# Substitutions in a nanobody against a Flavobacterium HicB family protein

Target, a HicB family protein from Flavobacterium (possibly a single domain of it): MILNKNLMKVNVIIERGKDGTYGAYISSDNVPYGLIGEGKTVEEAKEDFYNSYEEMKEHYKVENKNFIELEFIFKS

Starting nanobody (VHH): QVQLQESGGGLVQAGGSLRLSCAASGRTISDLTMAWFRQTPGKEREFVAAIFRSGDGTLYADSVKGRLTISRGNAKNTVSLQMNVLKPDDTAVYYCAARDPGSGSALPYWGQGTQVTVSS

Computed backbone of the complex, before any changes:
């Protein structure tokens, strides 16, 4: 069943480490699950973050739990 | 399967320091992306810091930059969070979490948490 499309807007911070790895994280305390992303480029880190989000959504679906959907605002 | 256990929490006065540890079993931590989250009552878990497999890839929330340092202790298979210049706002349960690096996985491994209380 498709639920209401109330998306929670969250800022996703992307930063580059000394080794060239990019990391992505949510900069808020109102999301009931944890996500991070990493990659060799900004785009890889974003893709990894999206894949982590989609896996979390699938976990909630399998467990018959209500999943709070997010709209990402990427910041670097 | 990875099991994570946090330790080092406690009561500390504002301006003080505390070192948290997260011991891992089942896997070598150098094979994992490790992270710390924290949670205050009435709020959800908030990202604090992460360390990626390379050891130079660290990531910090803006609210803790310059005060908290994440590091690996490979010999003891632990990750640590050195917490300096602590503020009452840092009061929370701190959780260690882990996943395979670059896997596209949600964070599947979590510890039970350790309480940090910062008094004024």
């Amino acid at each position: 069943m498709i639920l209401n499309k109330n998306l929670m807007k969250v800022n996703v911070i992307i930063e580059r480490g000394k080794d060239g790895t990019y990391g992505a994280y949510i900069s808020s305390d109102n999301v009931p699950y944890g996500l991070i992303g990493e990659g060799k480029t900004v785009e890889e880190a974003k893709e990894d973050f999206y894949n982590s989000y989609e896996e979390m959504k699938e976990h909630y679906k399998v467990e018959n739990k209500n999943f709070i959907e997010l709209e990402f605002i990427f910041k670097s | 399967q990875v099991q994570l256990q946090e330790s080092g929490g406690g009561l500390v006065q504002a301006g003080g320091s505390l070192r948290l540890s997260c011991a891992a079993s089942g896997r070598t931590i150098s094979d994992l992306t490790m992270a710390w989250f924290r949670q205050t009552p009435g709020k959800e878990r908030e990202f604090v810091a992460a360390i990626f497999r390379s050891g130079d890839g660290t990531l910090y929330a803006d609210s803790v930059k310059g005060r908290l340092t994440i590091s690996r202790g490979n010999a003891k298979n632990t990750v640590s969070l050195q917490m300096n210049v602590l503020k009452p706002d840092d009061t929370a349960v701190y959780y260690c979490a882990a996943r395979d690096p670059g896997s596209g996985s949600a964070l599947p491994y979590w510890g039970q948490g350790t309480q940090v209380t910062v008094s004024s």

Residues are numbered sequentially along each chain, not by an antibody scheme. All structures and effects described here come from computation, and none was measured in an experiment.

## The site

The nanobody's CDR2 and framework lie across the target's strands, with binder F52 against target T21, G23 and E38, and binder F47 and L59 against target Y25. Framework residues also meet the target loop from D29 to G34. CDR3 reaches a target helix carrying D48, S52, E55 and M56, and binder R99 forms salt bridges with target E38 and D48.

Each candidate is built from the parent, meaning the best design so far, and is compared with it. Substitutions always refer to the binder.

## L59R+P101L

With L59R in CDR2 and P101L in CDR3, predicted binding is much weaker. The parent's L59 rests against target E15, G23 and Y25, while P101 only grazes target E38. Arginine might seem a partner for E15, but it replaces a compact hydrophobic side chain. The candidate cannot be placed reliably, so its contacts are unknown.

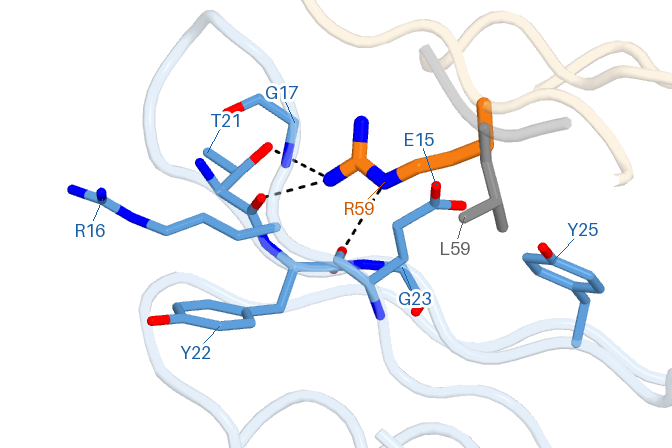
L59R near target E15, G23 and Y25, with the old side chain in gray, the new one in orange and target residues in blue. Only one of the repeated predictions is pictured each time, with dashes for its possible hydrogen bonds; the discussion ignores those that don't recur across predictions.

## S54E+A106L

The modelled interface deteriorates with S54E+A106L. In CDR2, S54 hydrogen-bonds to target D19, whereas glutamate loses that bond and brings a like charge nearby. In CDR3, leucine keeps alanine's contact with target M56 and reaches H59, but gives up a backbone hydrogen bond to target E55. The lost bonds may outweigh the added packing.

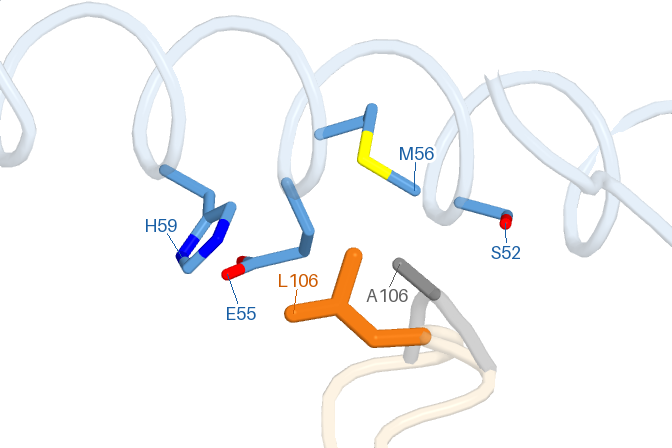
A106L beside target S52, E55, M56 and H59.

## F52H+G57S

F52H+G57S, both in CDR2, brings a large predicted loss. The parent's F52 covers target T21, G23 and E38, and G57 sits at the fringe of target D19. A smaller, more polar histidine may cover this surface poorly, but no dependable model of the complex emerges to test that idea.

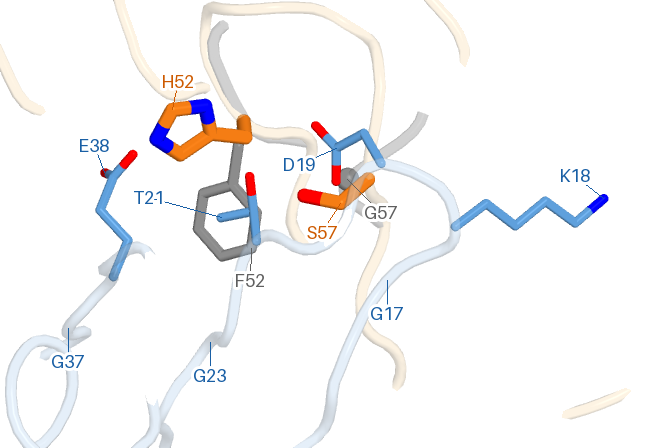
F52H and G57S, laid onto the parent's pose, near target D19, T21, G23 and E38.

## T33Q+G57R+G102N

Predicted affinity falls sharply for T33Q+G57R+G102N. In CDR1, Q33 keeps threonine's hydrogen bond to target E38 and adds one to D48, while R57 bonds to target T21. However, N102 loses glycine's backbone bond to target E38, binder R99 lets go of target I36, and binder F52 leaves target T21. New hydrogen bonds need not pay for disturbing existing contacts.

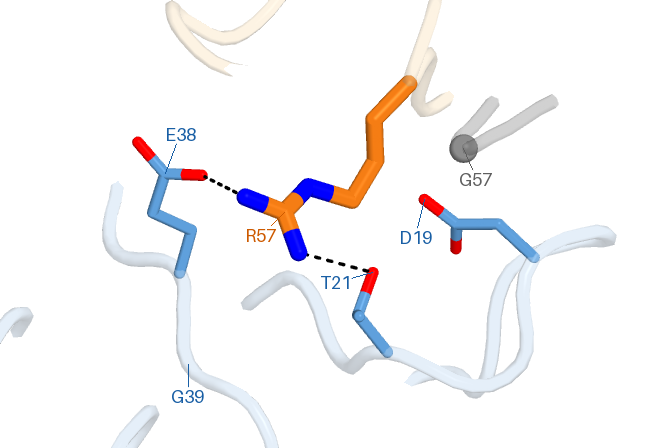
G57R with target D19, T21 and E38.

## R53S+G102S+A106I

R53S+G102S+A106I is predicted to bind better. Isoleucine lies against target E55 and M56, offering more hydrophobic surface than alanine, and neighbouring binder S105 now nestles against target N51 and S52. Position 53 has little target contact before or after, and S102 loses the backbone bond to target E38. A closer fit to the helix plausibly offsets this and other lost hydrogen bonds, though no substitution is tested alone. This candidate becomes the parent.

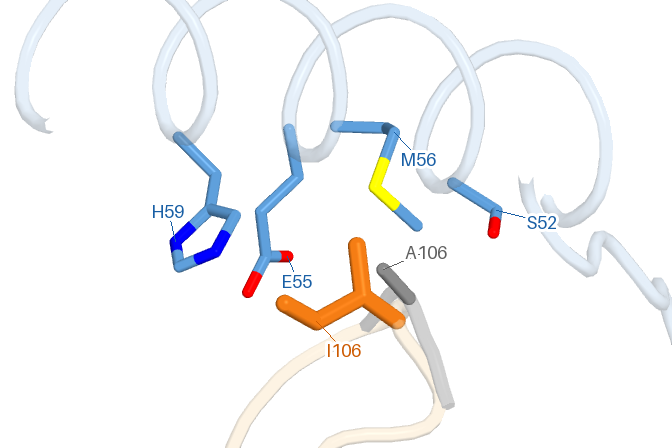
A106I beside target S52, E55, M56 and H59.

## S53Y+D56E+I106N

The combination S53Y+D56E+I106N makes the modelled interface much worse. Y53 settles against target E38, and E56 stays as marginal to target D19 as the aspartate was. N106 makes a backbone bond to target E55 but loses isoleucine's contact with target M56. A polar amide is probably a poor partner for that methionine.

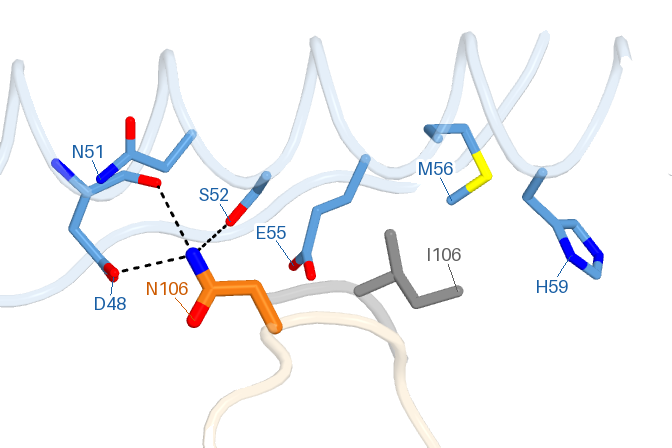
I106N near target S52, E55 and M56.

## S53W+I106G

A steep predicted loss follows S53W+I106G. Glycine removes the side chain that lay against target E55 and M56 and makes CDR3 more flexible. Tryptophan adds considerable bulk where serine only brushed target E38. Either could be responsible, as the candidate's position on the target is too uncertain to interpret.

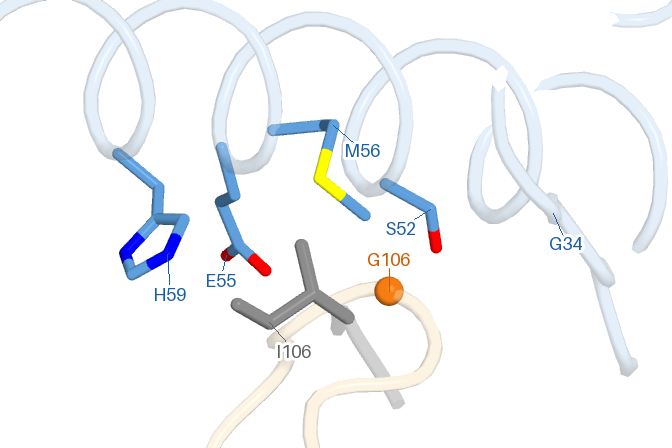
I106G near target S52, E55 and M56.

## S54K+S105R

Predicted binding is far weaker with S54K+S105R. Both add positive charge near target acids, yet neither forms a salt bridge, and K54 only skims target D19 and T21. R105 still bonds to target E55 through its backbone but loses serine's close fit to target N51 and S52. Binder R99 also loses its salt bridge with target E38, which suggests that CDR3 has shifted.

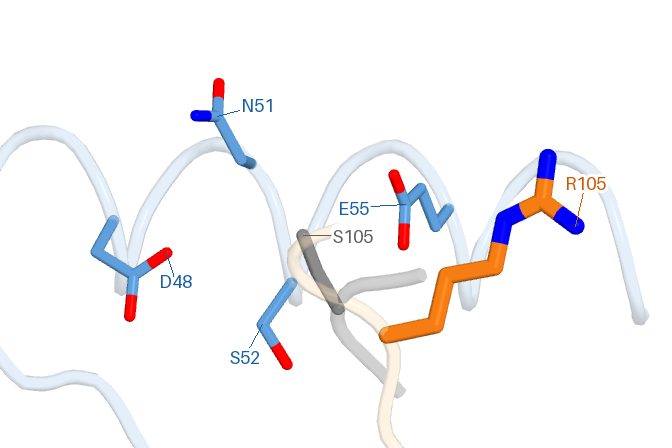
S105R with target D48, N51, S52 and E55.

## R99K+I106G

For R99K+I106G, predicted affinity drops a long way. Lysine keeps the salt bridge to target D48 and bonds to the backbone of target I36, but loses target E38. Arginine's broad guanidinium group seems better able to span both acids. G106 gives up target M56, and binder S105 comes away from target N51 and S52.

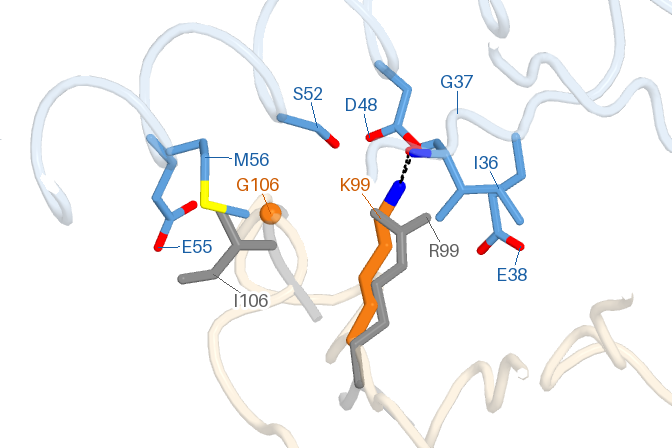
R99K and I106G among target I36, E38, D48, E55 and M56.

## I29L+I106P

I29L+I106P is predicted to bind worse. Position 29 in CDR1 stays clear of the target with either side chain. Proline retains contact with target E55 and M56 and adds S52, but binder S105 loses its packing and backbone bond there. The rigid ring may reshape the loop at its neighbour's expense.

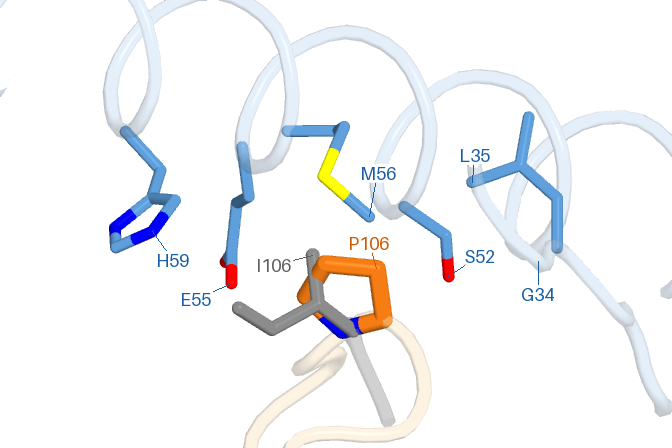
I106P beside target S52, E55 and M56.

## S54G+P101R

Predicted affinity rises with S54G+P101R. Where proline only grazed target E38, R101 lies against it and forms salt bridges with both E38 and D48, joining binder R99 at this acidic pair. G54 gives up only a faint contact with target D19. The new charge pairing is the likeliest explanation, although the glycine may contribute. Both substitutions pass into the parent.

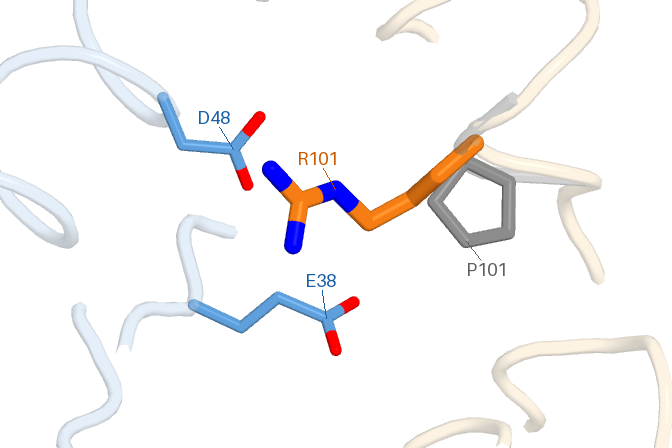
P101R with target E38 and D48.

## I29V+G54S+R99K

The result of I29V+G54S+R99K is a predicted loss. V29 makes no lasting target contact, and the restored S54 just reaches target T21. K99 again holds target D48 but not E38, while binder R101 loses D48 and binder S105 loses its bond to target S52. Keeping the charge at 99 appears insufficient to preserve this network.

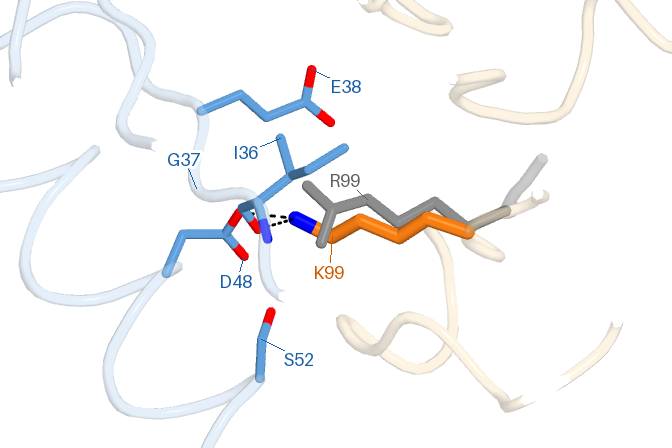
R99K near target I36, E38 and D48.

## S53Y+I106L

With S53Y+I106L, predicted binding is weaker. Leucine keeps isoleucine's contacts with target E55 and M56 and adds a backbone bond to E55. Y53 moves against target E38, and binder R101 loses its salt bridges with both E38 and D48. The tyrosine may be crowding out the arginine, though an effect of leucine cannot be excluded.

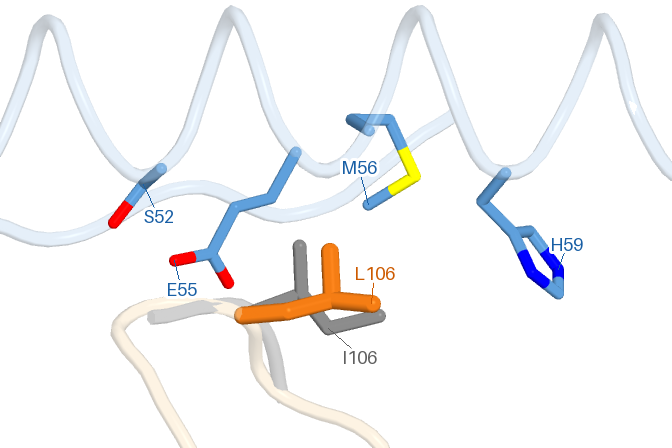
I106L beside target S52, E55, M56 and H59.

## L59K+G104R

The modelled interface deteriorates severely with L59K+G104R. In the parent, L59 covers target G23, A24 and Y25, and G104 in CDR3 lightly meets target E55. No trustworthy binding mode is found for the candidate. As with L59R, a charge may be unwelcome on this largely nonpolar patch, but both were accompanied by another substitution.

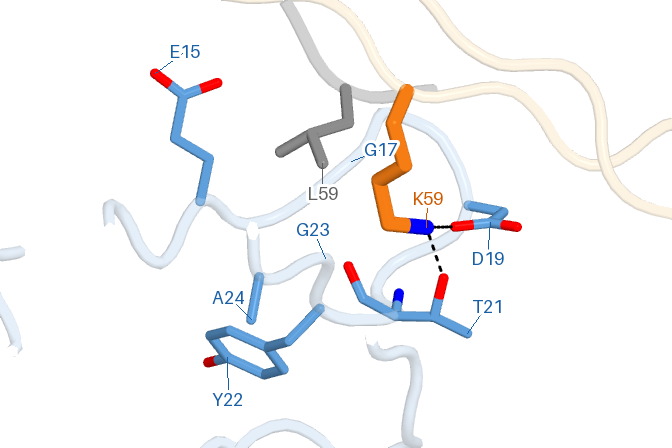
L59K near target E15, G23 and A24.

## M34I+P108S

M34I in CDR1 and P108S in CDR3 together give a predicted gain. Neither position consistently contacts the target, before or after. Elsewhere, binder F52 and L59 now reach target I36, and binder R99 exchanges packing against I36 for a bond to its backbone, while binder T33 loses its bond to target E38. The effect is presumably indirect, perhaps through how the loops sit. Both substitutions are carried forward.

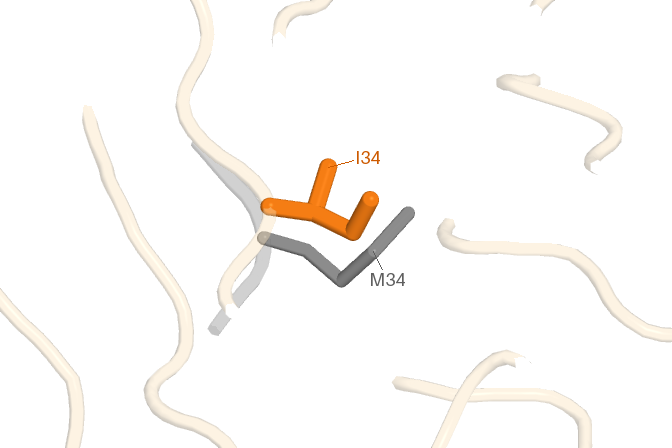
M34I, with no target residue close enough to be drawn.

## D56I+G57S+R99K

Predicted affinity falls with D56I+G57S+R99K. I56 drops a marginal contact with target D19, and S57 hydrogen-bonds to target D19 and T21, where glycine bonded to D19 through its backbone. K99 loses arginine's salt bridges with target E38 and D48 and its bond to I36. Binder F52 also slips off target T21 and G23, so the loss may have several sources.

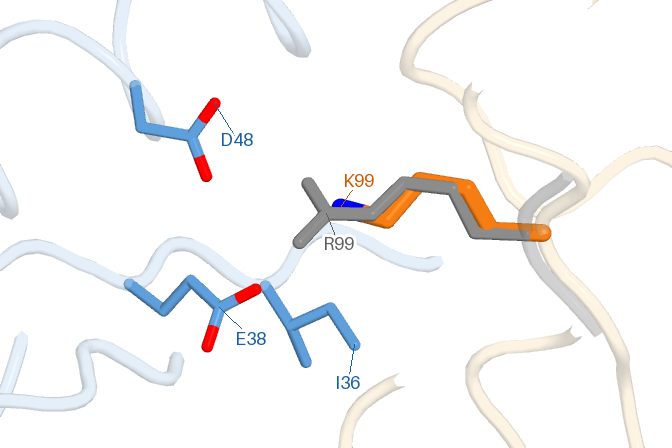
R99K with target I36, E38 and D48.

## T33R+T58A+R99Y

T33R+T58A+R99Y is predicted to bind far worse. The parent's T33 and T58 make only glancing contacts, but R99 ties together target I36, E38 and D48, and a neutral tyrosine cannot replace its salt bridges. The complex is too poorly defined to show what R33 does, but the added arginine does not rescue the candidate.

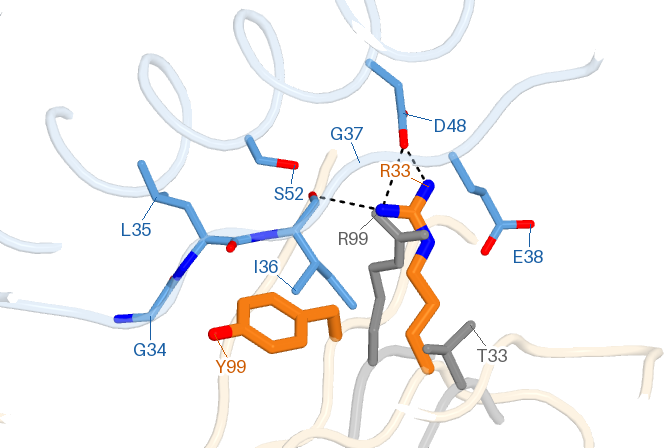
T33R and R99Y near target I36, E38 and D48.

## F52L+S105L+I106A

The modelled interface worsens with F52L+S105L+I106A. L52 keeps target T21 and E38 but misses G23 and I36, which the aromatic ring covered. L105 loses serine's backbone bonds to target S52 and E55. A106 still meets target E55 and M56 but falls short of S52 and H59. Thinner contact on both strands and helix probably explains the result.

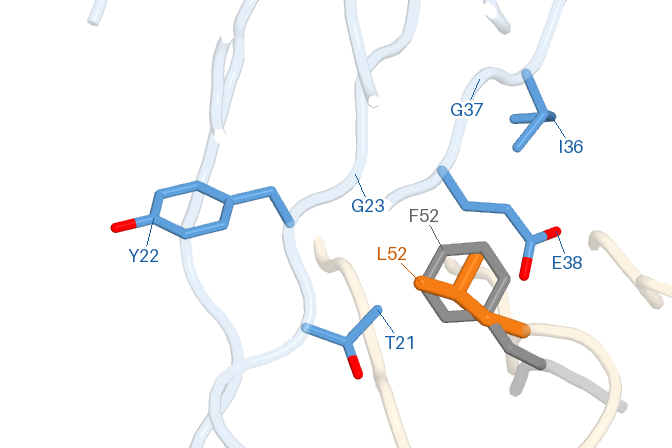
F52L over target T21, G23, I36 and E38.

## S53T+L107Y

Predicted binding is much weaker for S53T+L107Y. T53 loses serine's slight contact with target E38. In CDR3, Y107 keeps leucine's contact with target I36 but not G34, and binder L59 also leaves I36. The larger ring may fit this loop poorly, though these modest changes do not fully explain so large a loss.

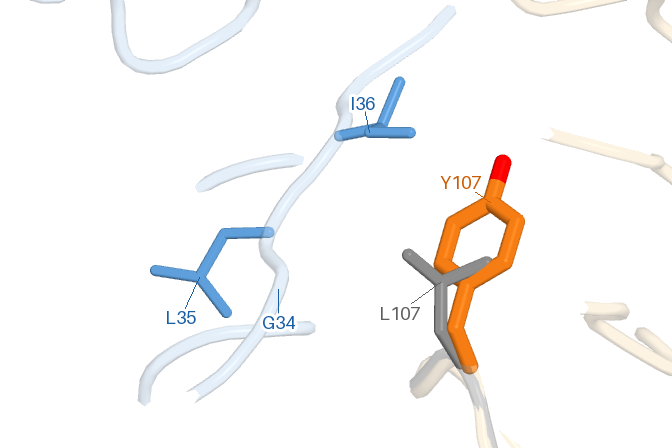
L107Y beside target G34, L35 and I36.

## The resulting design

The best design carries M34I+R53S+S54G+P101R+G102S+A106I+P108S. Its predicted binding is much stronger than that of the starting nanobody, and its interface is modelled with confidence.

Final sequence: QVQLQESGGGLVQAGGSLRLSCAASGRTISDLTIAWFRQTPGKEREFVAAIFSGGDGTLYADSVKGRLTISRGNAKNTVSLQMNVLKPDDTAVYYCAARDRSSGSILSYWGQGTQVTVSS

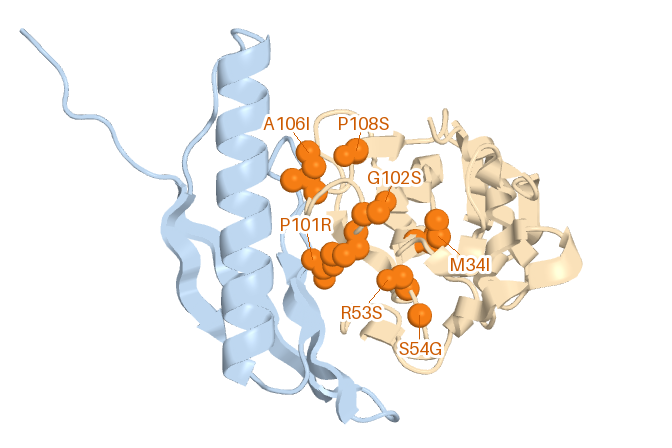
The whole final complex, with the target in pale blue, the binder in pale orange and side chains that differ from the start as orange spheres.

## What this target wants from a binder

The predictions favor arginines at binder positions 99 and 101, both paired with target E38 and D48. Along the target helix, they favor a small serine at 105, whose backbone bonds to target S52 and E55, and isoleucine at 106 against target M56 and H59.

Across the target's strands and around its I36, the preferred binder residues are hydrophobic: an aromatic F52 and leucines at 59 and 107. The framework, which is never varied, completes the interface, with binder F47 against target Y25, binder K43 and E44 at target D29, and binder K65 paired with target E15. Small residues at binder 53 and 54, together with I34 and S108, accompany predicted gains despite making little direct contact.

The predictions argue against lysine or tyrosine at binder 99, charge at 54 or 59, aromatic bulk at 53 or 107, long side chains at 105, and glycine, proline or asparagine at 106. Because substitutions are always tested in combination, each of these preferences is an inference. Although the site is acidic, extra positive charge is not favored in general: it accompanies a predicted gain only where it forms salt bridges alongside those of R99.